Student: What is the target, and where does the binder sit?

Tutor: It is a heme biosynthesis enzyme from Planctomycetaceae, or possibly one domain of it. The site is a mostly helical surface with both hydrophobic and charged side chains. None of these binders has been made or assayed, so every structure and binding effect is a prediction.

Student: The target sequence is: MSRLEKLKQMLQETPQDSFLRYALALELVKAGETTSGLEALDSLIADDPDYVAAYFQKAQVLAEDEQTVLAREACQAGIVAAKRVGDAHAAGEMTAFLETLED

The starting minibinder, of 74 residues, is: SKKKEFYKKTKELIKGNEGLEVEVVPNEKATALELLEIAKRIYNAAVKVNGLDLEEILNTLVDSLLDVLEEENQ

Folding the sequences together gives this model.
Amino acid sequence: MSRLEKLKQMLQETPQDSFLRYALALELVKAGETTSGLEALDSLIADDPDYVAAYFQKAQVLAEDEQTVLAREACQAGIVAAKRVGDAHAAGEMTAFLETLED
Amino acid sequence: SKKKEFYKKTKELIKGNEGLEVEVVPNEKATALELLEIAKRIYNAAVKVNGLDLEEILNTLVDSLLDVLEEENQ
């Protein structure tokens, strides 16, 4: 059973777990299913807007896919979320990453 | 057991990553869902520490969890 299939199986027991949904999204991207992975990150953010790691990962995936405008937007949203939850470290990291992105 | 290996791997992970401060008390009777909560605590702490390899940490946590789930389904 693949790692992706095992993750889906564990999610059947706790389908709204943000950590497992995050791990599944990353596994989809690794498998080359980048669109499905980004959709999973977007769904996670919609259901758990305080899950800061999802924004940063979304920004990184989009930047690697050369979708720089969308990457900056995801990164900016992540900075807002990080500040909302008081995570200055994440806000600082995403601010630094945002500064590396070009149009 | 895969639960024992989960605790071993998570302790090695914490020890091997400077700045990662999480207390884990082994419990051989813990359910897979309780181990999930431990993995989440470790990852949530790891994202706040500069310079850690978050991909490697996530992979270790997920692999260890999935091994427990696979063992329980036998």

Each variant is made from the incumbent, the best design so far, and compared with it. Weaker or stronger: the binder with Leu33Asn + Ala39Met + Val47Gln?

Tutor: Weaker, in the prediction. On binder helix 2, Met39 gains packing against target Phe19, but position 33 lets go of target Thr14, and position 47 loses its backbone hydrogen bond to target His89. The losses probably outweigh the gain, though no single substitution can be blamed.

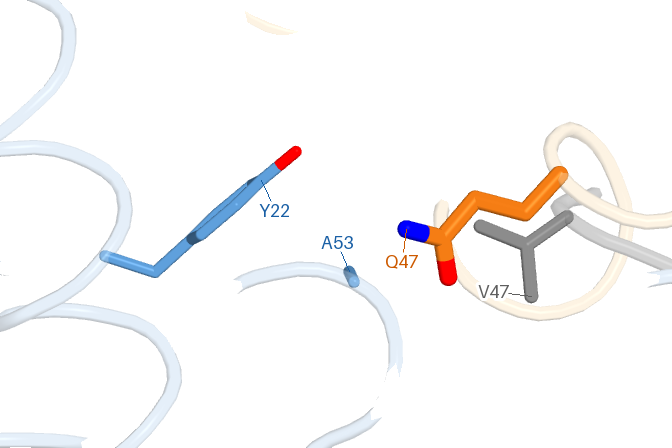
Val47Gln beside target Tyr22 and Ala53, with the old side chain gray, the new one orange and target residues blue. Only one of the repeated predictions is pictured each time, with dashes for its possible hydrogen bonds; the text counts only contacts that most of the models share.

Student: Does Glu37Thr + Leu58Tyr + Val62Arg cost us anything in binding?

Tutor: Yes, much predicted binding is lost. Thr37 removes a negative charge near target Asp17, and Tyr58, on helix 3, hydrogen-bonds to the target's backbone. However, Arg62 trades valine's contacts with target Arg3, Leu7 and Phe19 for Ala23, and binder Tyr43 loses its packing. A long, charged side chain may suit that largely hydrophobic spot poorly.

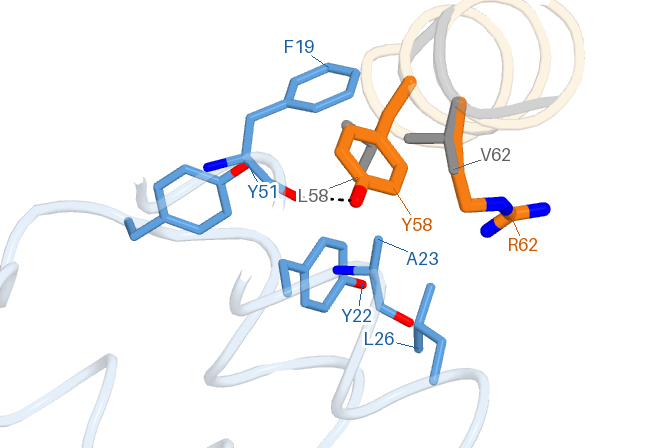
Leu58Tyr and Val62Arg near target Phe19, Tyr22 and Ala23, with the old binder laid onto the new pose.

Student: True or false: Tyr43Trp + Val62Ala + Leu66Lys binds less tightly than the incumbent.

Tutor: True, it is predicted to bind far less tightly. The binder cannot be placed reliably, so its new contacts are unknown. Shrinking Val62 and charging Leu66 could strip hydrophobic cover from target Leu7, but the three effects cannot be separated.

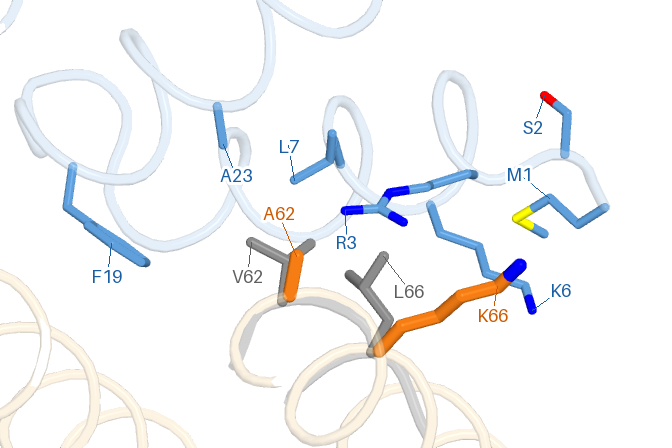
Leu66Lys and Val62Ala laid onto the earlier pose, near target Arg3, Lys6, Leu7 and Phe19.

Student: Give a verdict on Val62Trp: tighter, looser, or same binding?

Tutor: Far looser, as modelled. Valine nestles among target Arg3, Leu7 and Phe19, whereas tryptophan yields no dependable arrangement. Its double ring is probably too bulky there.

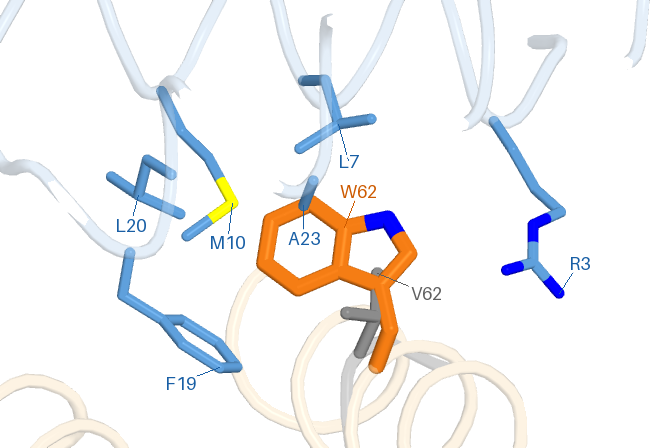
Val62Trp among target Arg3, Leu7, Met10 and Phe19.

Student: Is binding diminished in the Lys48Leu variant?

Tutor: Yes, predicted binding is greatly diminished. Lys48, on helix 2, only grazes target Asp87 and His89. Leucine rests against Asp87, and binder Asn50 loses its hydrogen bond to His89. Removing a positive charge near an aspartate may hurt, but these contacts hardly explain so large a drop.

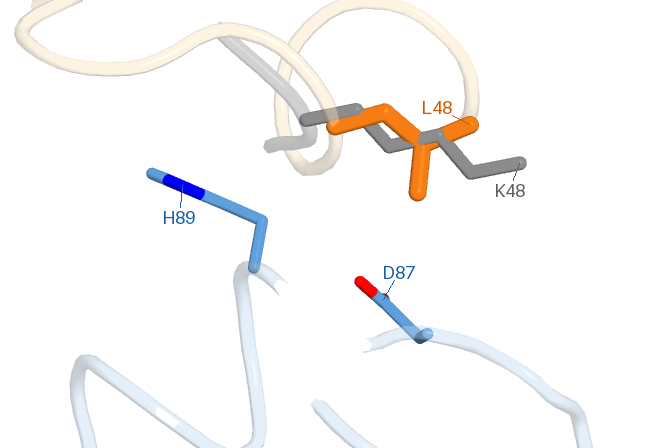
Lys48Leu beside target Asp87 and His89.

Student: Is binding enhanced by Asn50Pro?

Tutor: No, it is computed to be essentially unaltered, and the incumbent stays. At the end of helix 2, proline keeps the packing on target His89 but gives up the hydrogen bond, which suggests that bond is dispensable.

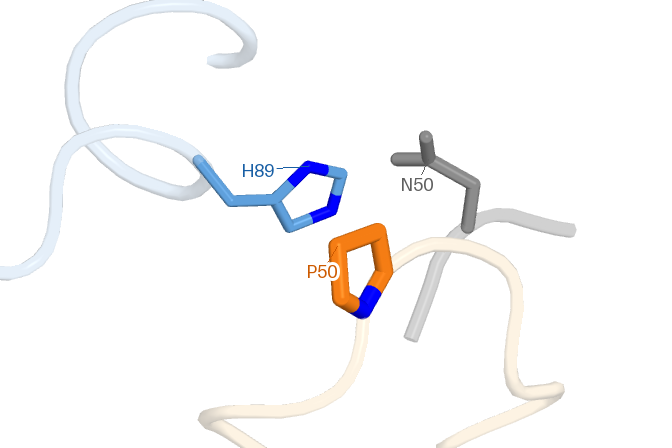
Asn50Pro beside target His89.

Student: Weaker or stronger: the binder with Asn59Trp + Val62Phe + Leu66Met?

Tutor: Weaker, by prediction. Along helix 3, Trp59 reaches target Ala23 and Leu26 but loses asparagine's hydrogen bond to Arg3. Phe62 exchanges target Phe19 for Lys6 and Leu20, while Met66 exchanges target Leu7 for Met10. The larger rings touch more of the target, apparently without fitting it better.

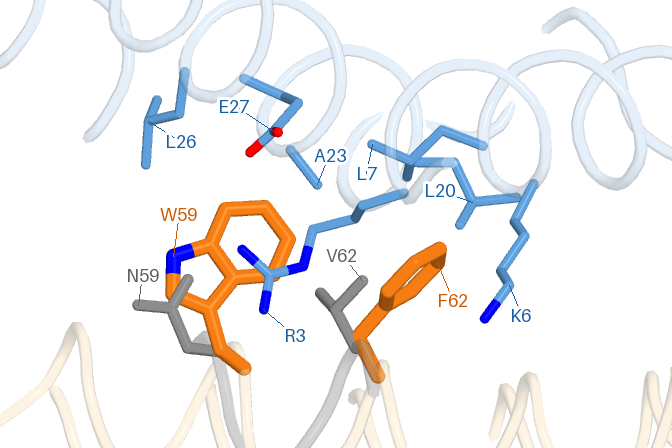
Val62Phe and Asn59Trp near target Arg3, Leu7, Leu20 and Leu26.

Student: Does Asp63Glu cost us anything?

Tutor: No cost; predicted binding holds, though without a gain to carry forward. The longer glutamate loses the salt bridge to target Arg3, and binder Asn59 stops packing on that arginine. The bridge seems to contribute little, as is common where water competes for charges.

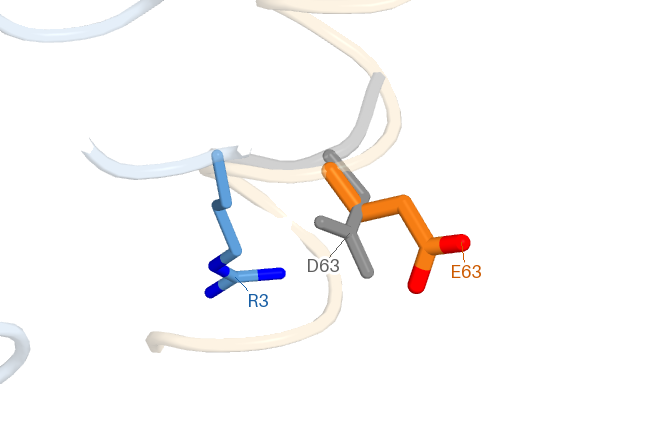
Asp63Glu beside target Arg3.

Student: True or false: Tyr43Val + Leu58Tyr + Glu70Arg binds less tightly than the incumbent.

Tutor: True, and the predicted loss is large. No trustworthy complex emerges. In the incumbent, Tyr43 and Leu58 both lie against target Phe19 and Tyr22, and Glu70 pairs with target Lys6. Reshaping that aromatic contact while reversing a charge could disturb both regions.

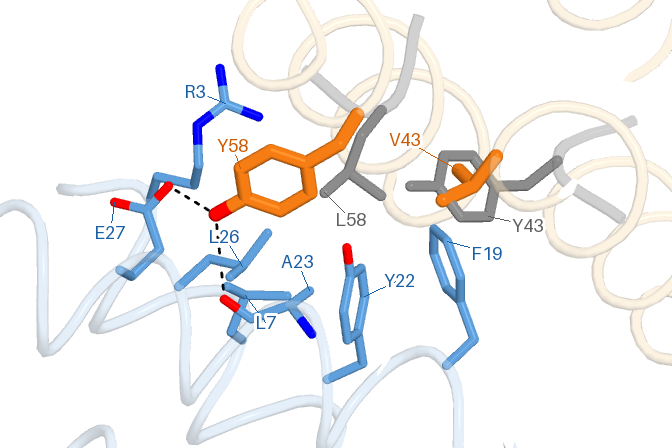
Leu58Tyr and Tyr43Val near target Phe19, Tyr22 and Leu26.

Student: Your verdict on Leu61Ile: tighter, looser, or the same?

Tutor: About the same, as computed, so leucine stays. On helix 3, isoleucine presses on target Phe19, which leucine only skims. Binder Leu36 also gains target Met10, but binder Val62 loses target Leu7, so the changes may cancel.

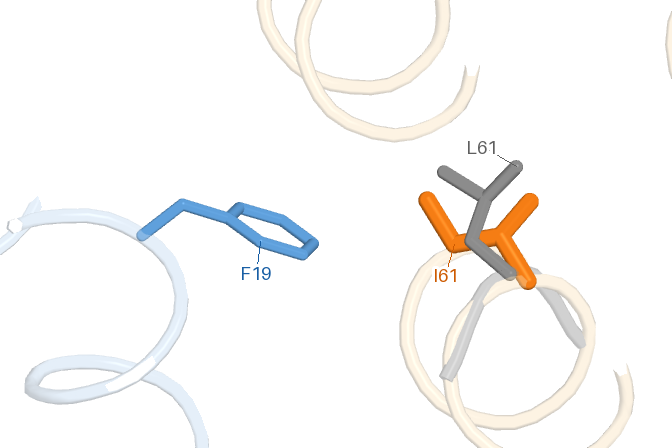
Leu61Ile beside target Phe19.

Student: Is binding diminished in the Val47Thr variant?

Tutor: No, predicted binding is enhanced, and this becomes the incumbent. Both residues make the backbone hydrogen bond to target His89, so that contact does not explain the gain. Threonine keeps valine's branched shape with a hydroxyl in place of a methyl, which might suit this polar edge.

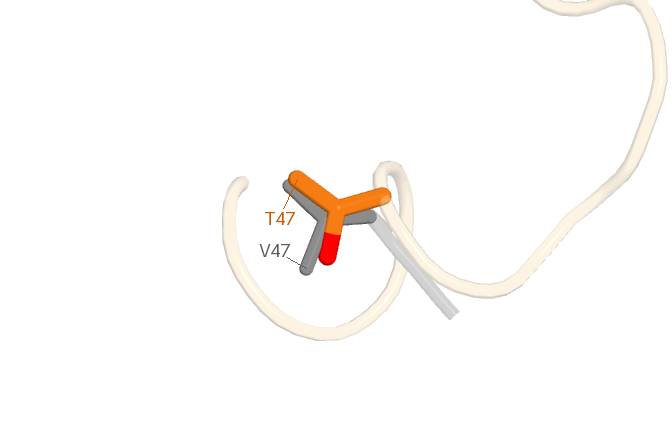
Val47Thr, with no target residue close enough to be drawn.

Student: Is binding enhanced by adding Tyr43Ile?

Tutor: No, it is predicted to be diminished. In the incumbent, Tyr43 lies against target Phe19 and Tyr22 and hydrogen-bonds to the latter. Isoleucine makes no lasting contact, the binder shifts, and its hydrogen bonds to target His89 disappear. A short, branched side chain probably lacks the reach.

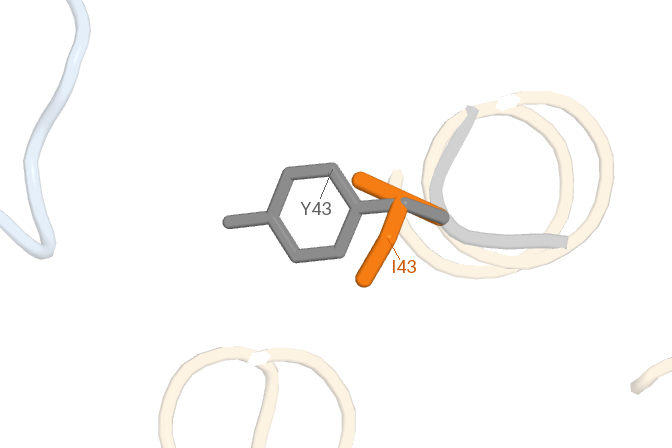
Tyr43Ile, with the old binder laid onto the new pose and no target residue near enough to draw.

Student: Weaker or stronger: the binder with Glu37Ala + Tyr43Arg + Leu69Arg?

Tutor: Neither, in the prediction, so the incumbent stands. Arg43 keeps target Phe19 but loses Tyr22, and binder Leu65 loses target Met10. In possible compensation, Ala37 removes the like charge near target Asp17, and Arg69 forms a salt bridge with target Glu13.

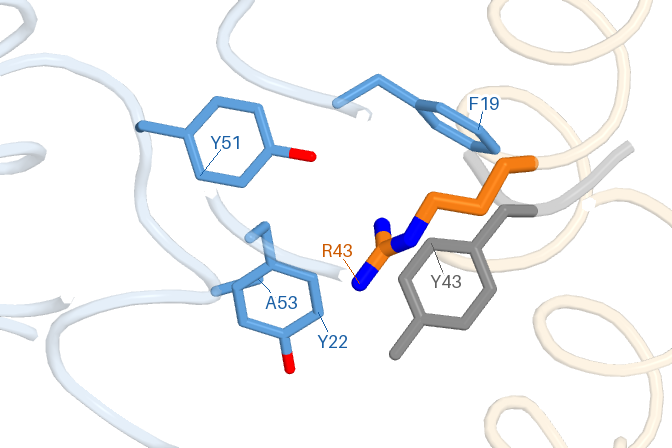
Tyr43Arg near target Phe19, Tyr22 and Tyr51.

Student: Does Leu36Ile + Glu37Arg + Lys40Ile cost us anything?

Tutor: Yes, a great deal of computed binding is lost. The variant's placement is too uncertain to read. In the incumbent, Leu36 covers target Phe19 and Leu20, while Lys40 leans on target Phe19 and pairs with Asp17. Isoleucine cannot make that salt bridge, and branching near the backbone may also strain helix 2.

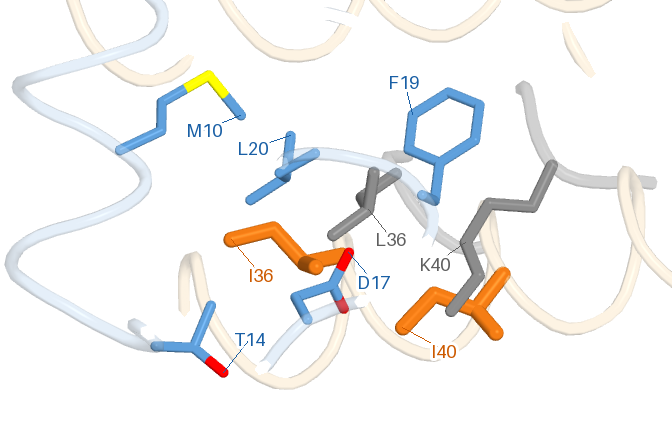
Leu36Ile and Lys40Ile near target Asp17, Phe19 and Leu20.

Student: True or false: Tyr43Trp + Asn50His + Leu69Phe binds less tightly than the incumbent.

Tutor: False; it is predicted to bind more tightly, and all three substitutions join Thr47 in the new incumbent. Trp43 keeps the packing on target Phe19 and Tyr22, with its hydrogen bond going to target Tyr51 instead. Phe69 extends from target Met10 to Gln9 and Glu13. These broader rings may outweigh the loss of hydrogen bonds from positions 47 and 50 to target His89, but no substitution can be credited alone. Trp43 also appeared in the poor variant with Ala62 and Lys66, so its company seems to matter.

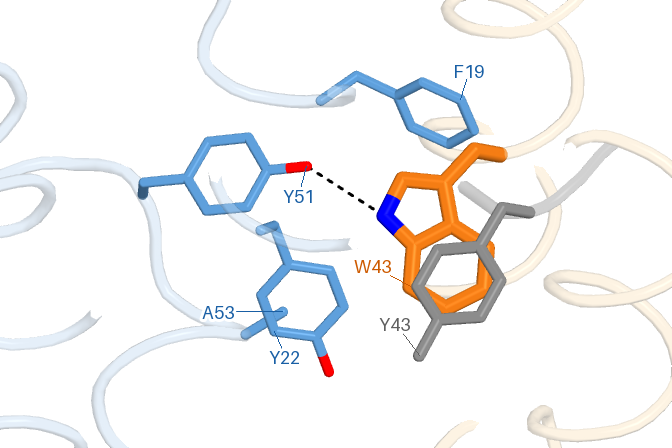
Tyr43Trp near target Phe19, Tyr22 and Tyr51.

Student: Give a verdict on Trp43Ile + Lys48Tyr + Gly51Arg: tighter, looser, or the same?

Tutor: Far looser, as modelled. Ile43 retains target Phe19 but loses Tyr22 and Tyr51. Tyr48 merely brushes target Asp87, and Arg51, in the binder's loop, finds no stable partner. This fits the separate setbacks from isoleucine at 43 and from replacing Lys48.

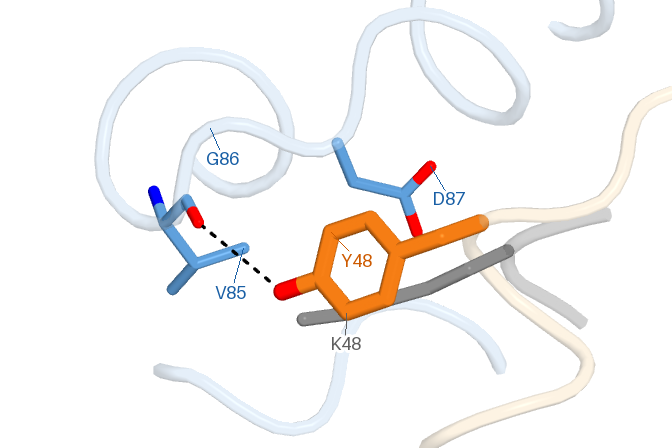
Lys48Tyr near target Val85, Gly86 and Asp87.

Student: Which design is best overall?

Tutor: The one carrying Tyr43Trp + Val47Thr + Asn50His + Leu69Phe. Its interface is confidently modelled, and its predicted binding is far better than the start's. Its sequence is: SKKKEFYKKTKELIKGNEGLEVEVVPNEKATALELLEIAKRIWNAATKVHGLDLEEILNTLVDSLLDVFEEENQ

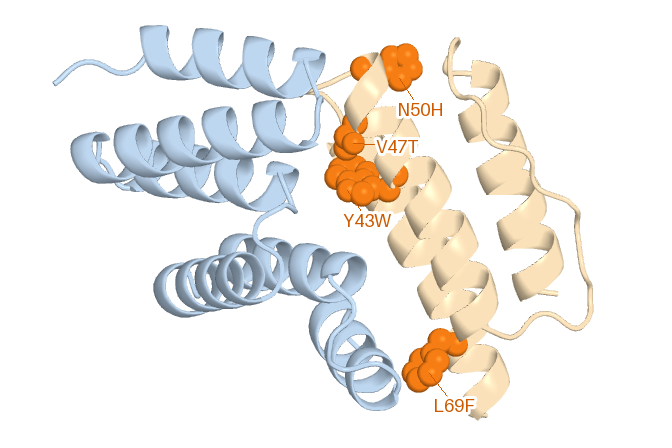
The final complex, with the target pale blue, the binder pale orange and side chains that differ from the start as orange spheres.

Student: What does this target want from a binder?

Tutor: The predictions favor close packing around target Phe19 and Tyr22, supplied by binder Leu36, Leu58, a compact Val62 and a far-reaching side chain at 43, preferably aromatic. Hydrophobic residues at binder positions 65, 66 and 69 cover target Met10. Binder Lys40 and Glu70 pair with target Asp17 and Lys6, though neither pairing is examined alone. At the polar edge, the predictions prefer threonine at binder position 47 and lysine at 48, while 50 and 63 tolerate some change.

They argue against tryptophan at 62, isoleucine at 43 and leucine at 48. Less certainly, because the substitutions come in groups, they also discourage other departures from Val62, tyrosine at 58, and replacing Leu36, Lys40 or Leu66.